# Fitting a nanobody to a helical face of a Bacillota RNA helicase

This site asks a binder to cover a hydrophobic patch while accommodating the polar groups around it. Leucines and tyrosines lie along the helices, with acidic residues and lysines nearby, and burying a charge without a partner generally costs energy. The target is an RNA helicase from Bacillota, possibly just one domain of it, and the binder is a 115-residue nanobody. All structures and binding outcomes here come from computation, and none has been measured.

Target sequence: MDNENLLNSIYQNIAMVLETIPEIRKITTDCDFKALIISQEEEYQNLSDSVKDTITSNGDSTEELNDLLKTYSEWITKLKAMSDKNVSHLSEMCIQGYTMGMIKAIQKNHFYCDASKEAKHFGDKLISLHEKSIQDLKKYL

Starting nanobody: QLQLVESGGGLVQAGGSMRLSCAASRNTRNQMMGWHRQAPGKQRELVAKIFIRFPVFADSVKGRFTISRDNTKNTVYLQMNSLKVEDTAVYYCAAFEYGGKPSYWGQGTQVTVSS

Here is the predicted structure of the unmutated complex.
């Protein structure tokens, strides 16, 4: 139960990145920033694939799915409402998204305390990837 | 203004299969979509919903129904297998608003499972 719940939460967390961060790539004209975003997408895709290969049963929580929809909708609405989509503002949007994901990943790693070492390791990898992604974006603020 | 049009309903024998389609009037790639059903004399109930690639199913249909989407056609599918008489209902396609409440509905399609 905890093992699959943790793995599914990690998979959902990564999926939010993969459905949101490409929207930033489509907007920006800065070549260096775009290259960073592409690199981040690739790292998240690789982690997503590894986690998916480990999942043996899908999560099935209406509350979690509703939370995902709400989180996604709020972030996209903020992006669409932004009047000046310069690199600094786009970097801020990415950092806010990654920070939200990182906090959730930390909370889930703690909450599912009976999950396997392998699932906890994926949780740690996700947390570290969010930290690295935030750090790499700071210079564009 | 999102319009949803269901198709694929009809009469099927118990144990049979049927696939429902829901065509949307615009791109719903980033929208939660789903199916509800209403049997005679009962309240409308959730059957399945999907956001991105993450489905949720009512307990009564788990393992028998699947939900999928084709974003190139703006269409959501409900594949219903191992149908039972109690699956007889009008099936409604829905799109969900923030907080998970349905905000757009199709007109419904009748599914009748005979014994």

Numbering is sequential along each chain and follows no antibody scheme. Residues belong to the nanobody unless marked as the target's.

At the start, CDR2 supplies most of the interface, with F51 against target L65, L68, L69 and Y72, and F54 against target Y11, Q12, A15 and L68. R29 in CDR1 pairs with target E19, and framework K62 with target D60. Each mutant is built on the best design so far and compared with it.

## N30H + R53E + F57Y + G99V

With N30H + R53E + F57Y + G99V, predicted binding is stronger. In CDR1, N30 only rests against target Y72, whereas histidine packs against and hydrogen-bonds to both target E19 and Y72. A polar ring plausibly suits this spot between a carboxylate and a phenol.

In CDR2, E53 adds a hydrogen bond to target Y11, and Y57 keeps the backbone bond to target D60. In CDR3, V99 packs against target N66, which glycine hardly reaches. No single substitution can take the credit, and all four are carried forward.

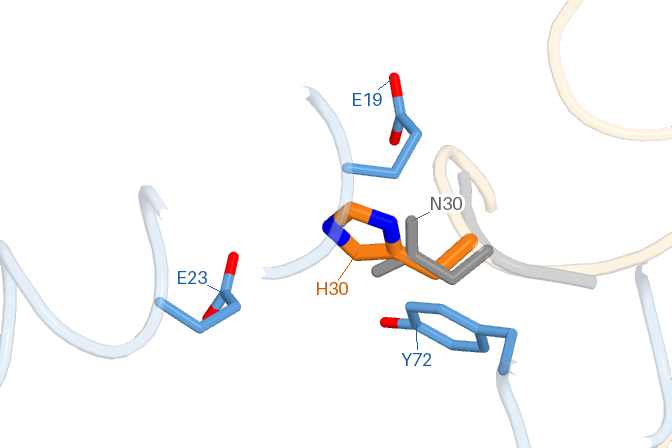
N30H is shown with target E19, E23 and Y72, with the old side chain gray, the new one orange and target residues blue. Throughout, dashed lines are the polar contacts of just the one model drawn; only those that persist from model to model count as bonds in the text.

## F54I + V99I

F54I + V99I gives a predicted loss and is dropped. Isoleucine at 54 keeps target Q12 and picks up target L65, but gives up target Y11, A15 and L68. The hydrogen bonds from E53 and Y57 also disappear. I99 extends to target K70, but that seems a poor exchange for a broad ring spanning neighboring helices.

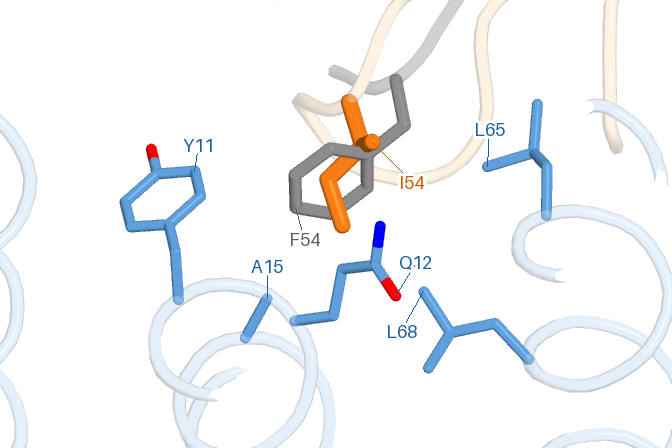
F54I is shown with target Y11, Q12, A15, L65 and L68.

## F51L

F51L alone is expected to be a much weaker binder, so phenylalanine stays. Leucine still meets target L68, L69 and Y72 but no longer reaches target L65, and Y57 loses its backbone bond to target D60. Both side chains are hydrophobic, which suggests that this central position depends on size and shape as well.

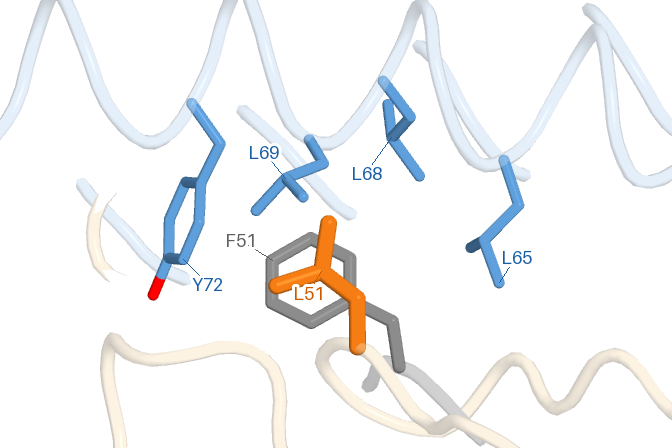
F51L is shown among target L65, L68, L69 and Y72.

## F54Y + Y98R

The F54Y + Y98R mutant comes out behind in the prediction and is set aside. The contacts do not explain why: Y54 touches the same target residues as phenylalanine, and CDR3 position 98 only grazes target L69 either way. Partly burying a new hydroxyl or charge could be costly, but that is conjecture.

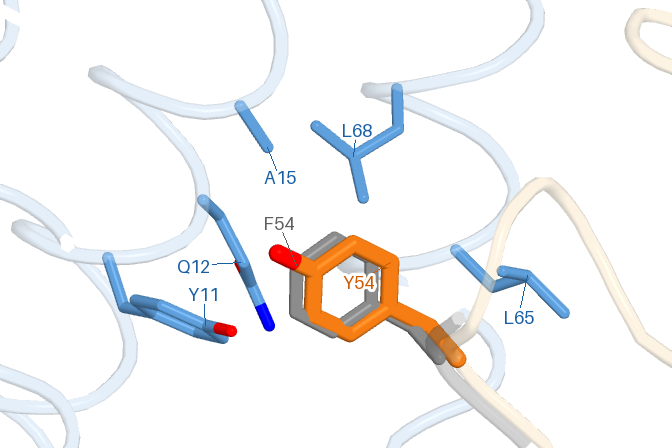
F54Y is shown beside target Y11, Q12, A15, L65 and L68.

## H30R + V56Y

Predicted binding is weaker with H30R + V56Y, and neither is kept. Arginine forms salt bridges with target E19 and E23 and bonds to the backbone of target E19. However, it loses histidine's hydrogen bond to target Y72 and brings its positive charge near target K26.

In CDR2, tyrosine at 56 trades valine's contact with target L65 for one with target D60. Charge repulsion or lost hydrophobic packing may outweigh the new salt bridges.

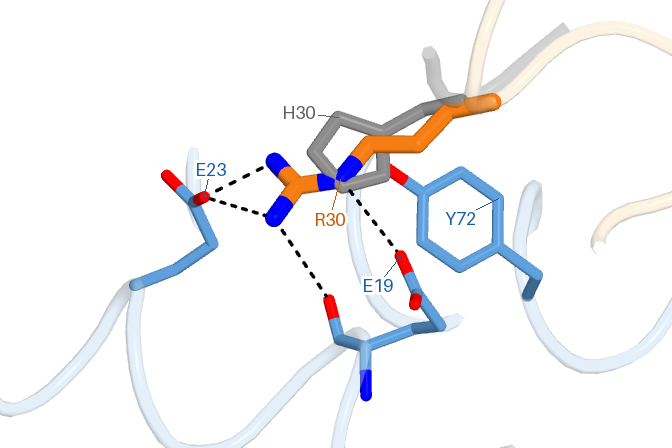
H30R is shown with target E19, E23 and Y72.

## H30N + F54L

H30N + F54L brings a large predicted loss and is discarded. Going back to asparagine removes the hydrogen bonds to target E19 and Y72. Leucine at 54 holds on to target Y11, Q12 and A15 but shifts from target L68 to L65. E53 also stops packing against target Y11, and Y57 loses its backbone bond. Either substitution, or both, could be responsible.

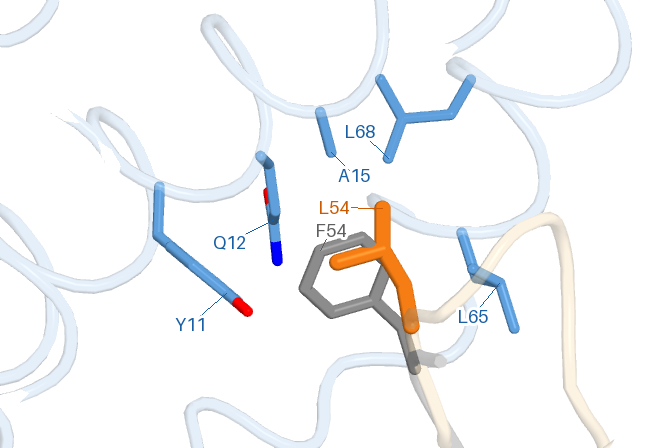
F54L is shown against target Y11, Q12, A15, L65 and L68.

## I52H

I52H comes out far behind in the prediction, so isoleucine remains. The original CDR2 side chain lies against target E19. The mutant cannot be placed reliably on the target, leaving no new contacts to interpret. One possibility is that a flat, polar ring fits poorly in a space that suits a branched aliphatic group.

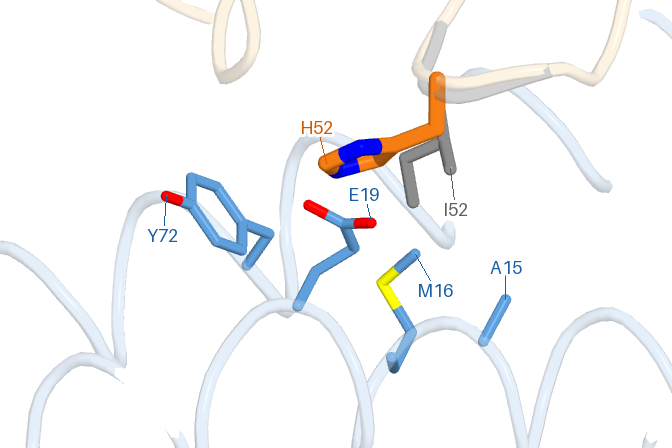
I52H is shown with target A15, M16, E19 and Y72.

## H30G + E53P + V56N

The H30G + E53P + V56N mutant is expected to be a weaker binder and is not retained. Glycine offers only a backbone hydrogen bond to target E19, abandoning target Y72. Proline cannot make glutamate's hydrogen bond to target Y11. N56 bonds to target T62 but loses target S61 and L65, and the Y57 backbone bond goes too. Extra packing by R29, I52 and F54 apparently fails to compensate.

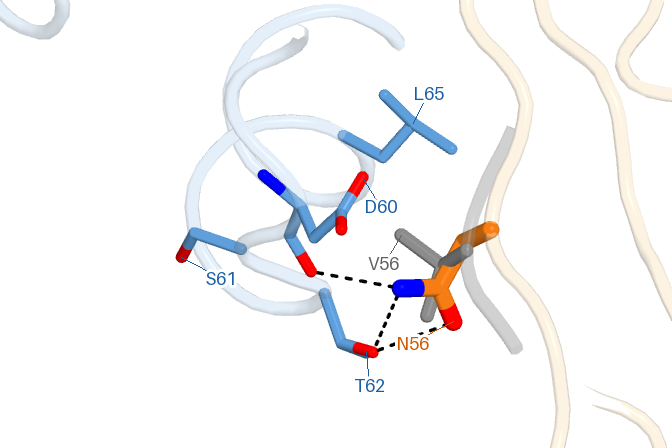
V56N is shown beside target D60, S61, T62 and L65.

## M32L + E97A

M32L + E97A yields a predicted gain, and both substitutions join the best design so far. The contacts say little about why. Leucine in CDR1 covers target L65 and L69 just as methionine does. In CDR3, E97 only brushes target S73, and alanine makes no lasting contact. Leucine's lower flexibility might help, as might removing a charge with no partner on the target.

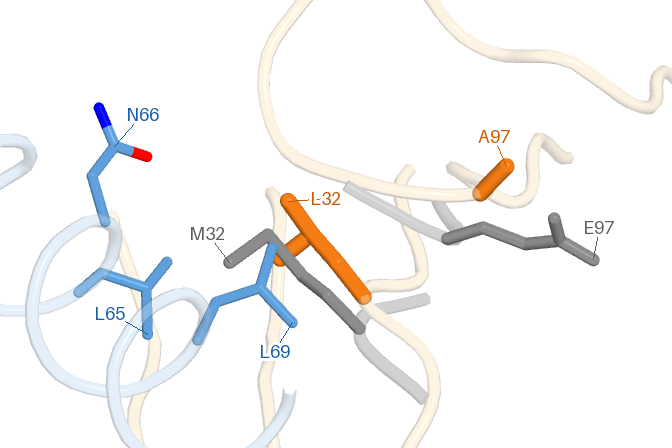
M32L + E97A is shown with target L65, N66 and L69.

## Y98P + G100E + P102E

Y98P + G100E + P102E, all in CDR3, comes out ahead in the prediction and is carried forward. Y98 lies against target K70 and S73 in the preceding design, whereas proline packs against target L69 and Y72 and makes a backbone hydrogen bond to target S73. Neighboring V99 leaves target K70 for target Y72 and I76.

E100 forms a salt bridge with target K80 where glycine has no regular partner, while position 102 makes no steady contact before or after. The loop seems to match the helix better, with nonpolar groups on nonpolar surface and an acid beside a lysine, though the gain belongs to the set.

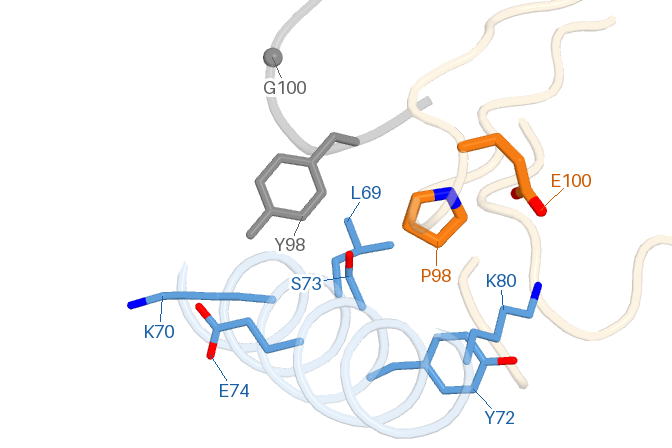
Y98P + G100E is shown with target L69, K70, Y72, S73, E74 and K80.

## L32I + E53D + F54M

With L32I + E53D + F54M, predicted binding is much weaker, and the mutant is dropped. I32 touches more of the target than leucine does here, and D53 preserves the contacts with target Y11. Methionine at 54, however, loses target Y11 and A15. CDR3 suffers too, losing the P98 backbone bond and V99's packing against target Y72 and I76. Removing the ring is a plausible cause, although this mutant does not isolate it.

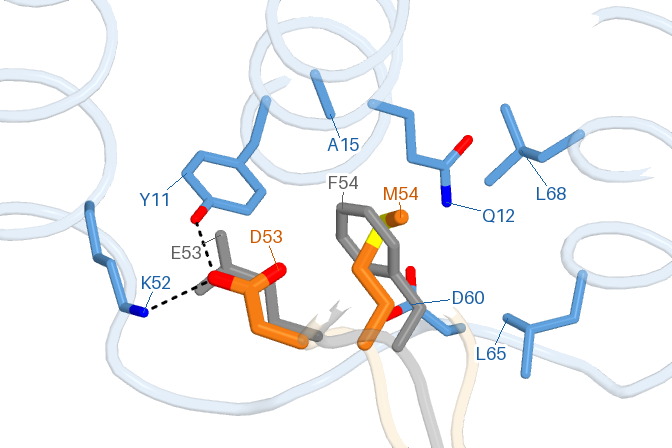
F54M + E53D is shown with target Y11, Q12, A15, K52, D60, L65 and L68.

## M33L

M33L is expected to be a stronger binder and becomes the best design so far. Neither side chain at this CDR1 position makes a persistent contact with the target, so direct contacts cannot explain the gain. Leucine may improve packing within the nanobody and help support the binding loops.

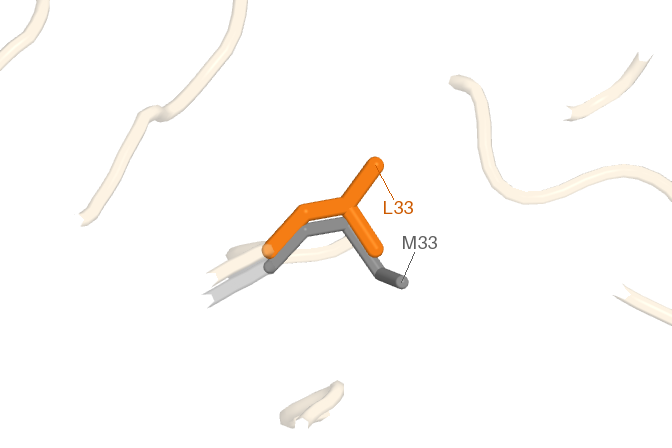
M33L is shown with no target residue close enough to be drawn.

## K49D + F51M + E53Q + V56I

A large predicted loss follows K49D + F51M + E53Q + V56I, and none of these CDR2 substitutions is kept. Beforehand, K49, F51 and V56 all touch target L65, while E53 bonds to target Y11 and pairs with target K52.

The mutant docks differently. D49 pairs with target R25, M51 meets target I38 and E41, Q53 bonds to target Q45, and I56 lies against target P22, E23 and K26. The changes together probably undermine the original fit, so these contacts say little about each residue's merits at the original site.

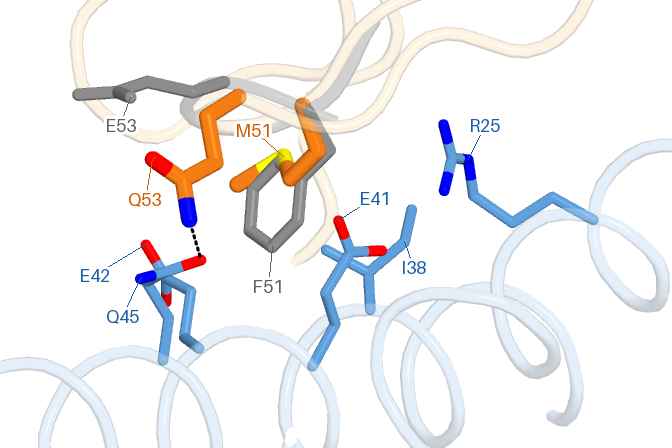
F51M + E53Q is shown with target R25, I38, E41, E42 and Q45, with the old binder laid onto the new pose.

## R29Y + I52H + E53W + P98N

R29Y + I52H + E53W + P98N falls far behind in the prediction and is discarded. No trustworthy binding arrangement emerges. The substitutions remove the charges that pair with target E19 and K52, along with the proline resting on target L69 and Y72. Since I52H alone gives a large predicted loss, the other three cannot be judged individually.

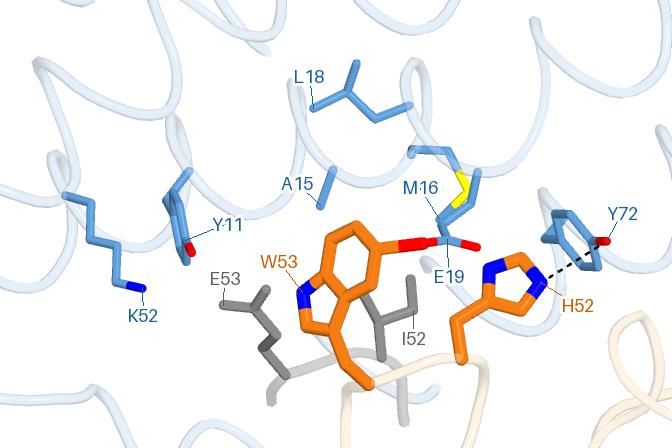
E53W + I52H is shown with target Y11, A15, M16, L18, E19, K52 and Y72.

## I52R

I52R makes predicted binding much weaker, and isoleucine is retained. Arginine keeps the packing against target E19, adds a salt bridge to it and reaches target A15, so the contacts alone do not account for the loss. Target E19 already has R29 and H30 as partners, and another may not repay the cost of stripping water from a charge. Together with I52H, this suggests a preference for a compact, nonpolar side chain.

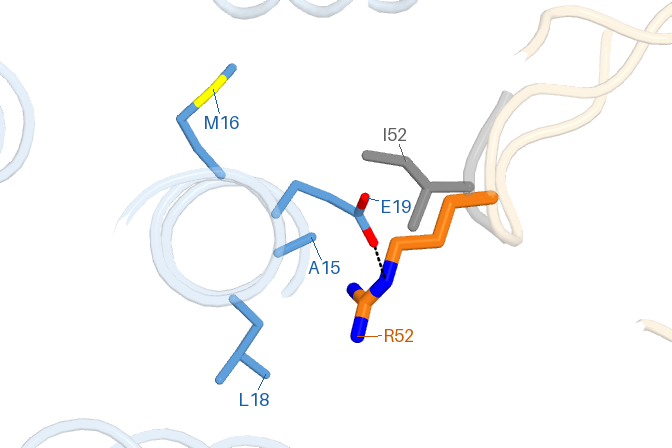
I52R is shown beside target A15, M16, L18 and E19.

## The resulting design

The best design overall is the one completed by M33L, with predicted binding much stronger than at the start and a confidently modelled interface. It carries N30H + M32L + M33L + R53E + F57Y + E97A + Y98P + G99V + G100E + P102E.

Final sequence: QLQLVESGGGLVQAGGSMRLSCAASRNTRHQLLGWHRQAPGKQRELVAKIFIEFPVYADSVKGRFTISRDNTKNTVYLQMNSLKVEDTAVYYCAAFAPVEKESYWGQGTQVTVSS

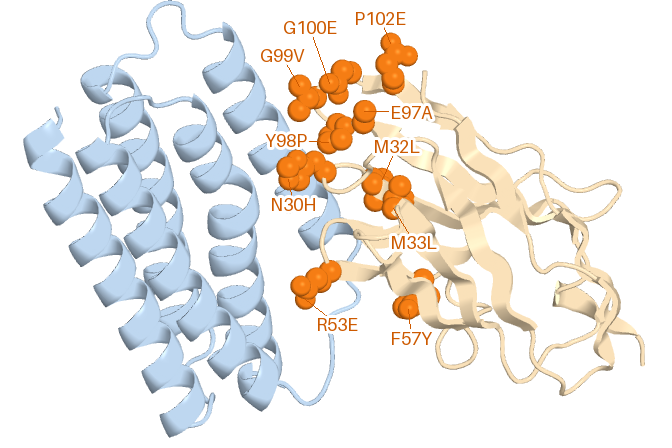
The final complex is shown with the target pale blue, the binder pale orange and side chains that differ from the start as orange spheres.

## What this target wants from a binder

The predictions favor a hydrophobic CDR2 core: F51 on the target's leucines and Y72, compact I52 against target E19, and F54 spanning target Y11 to L68. Single substitutions support the choices at 51 and 52. Every replacement of F54 or nearby V56 also comes out behind, but always alongside other changes.

Around that core, the favored design matches polar groups: R29 with target E19, H30 with target E19 and Y72, E53 with target Y11 and K52, K62 and the Y57 backbone with target D60, and E100 with target K80. Modest nonpolar residues at 32, 98 and 99 extend the packing over target L69, Y72 and I76, and leucine at 33 appears to help indirectly.

The predictions argue against replacing either core phenylalanine, putting histidine or arginine at 52, or assuming that an extra salt bridge makes a better design.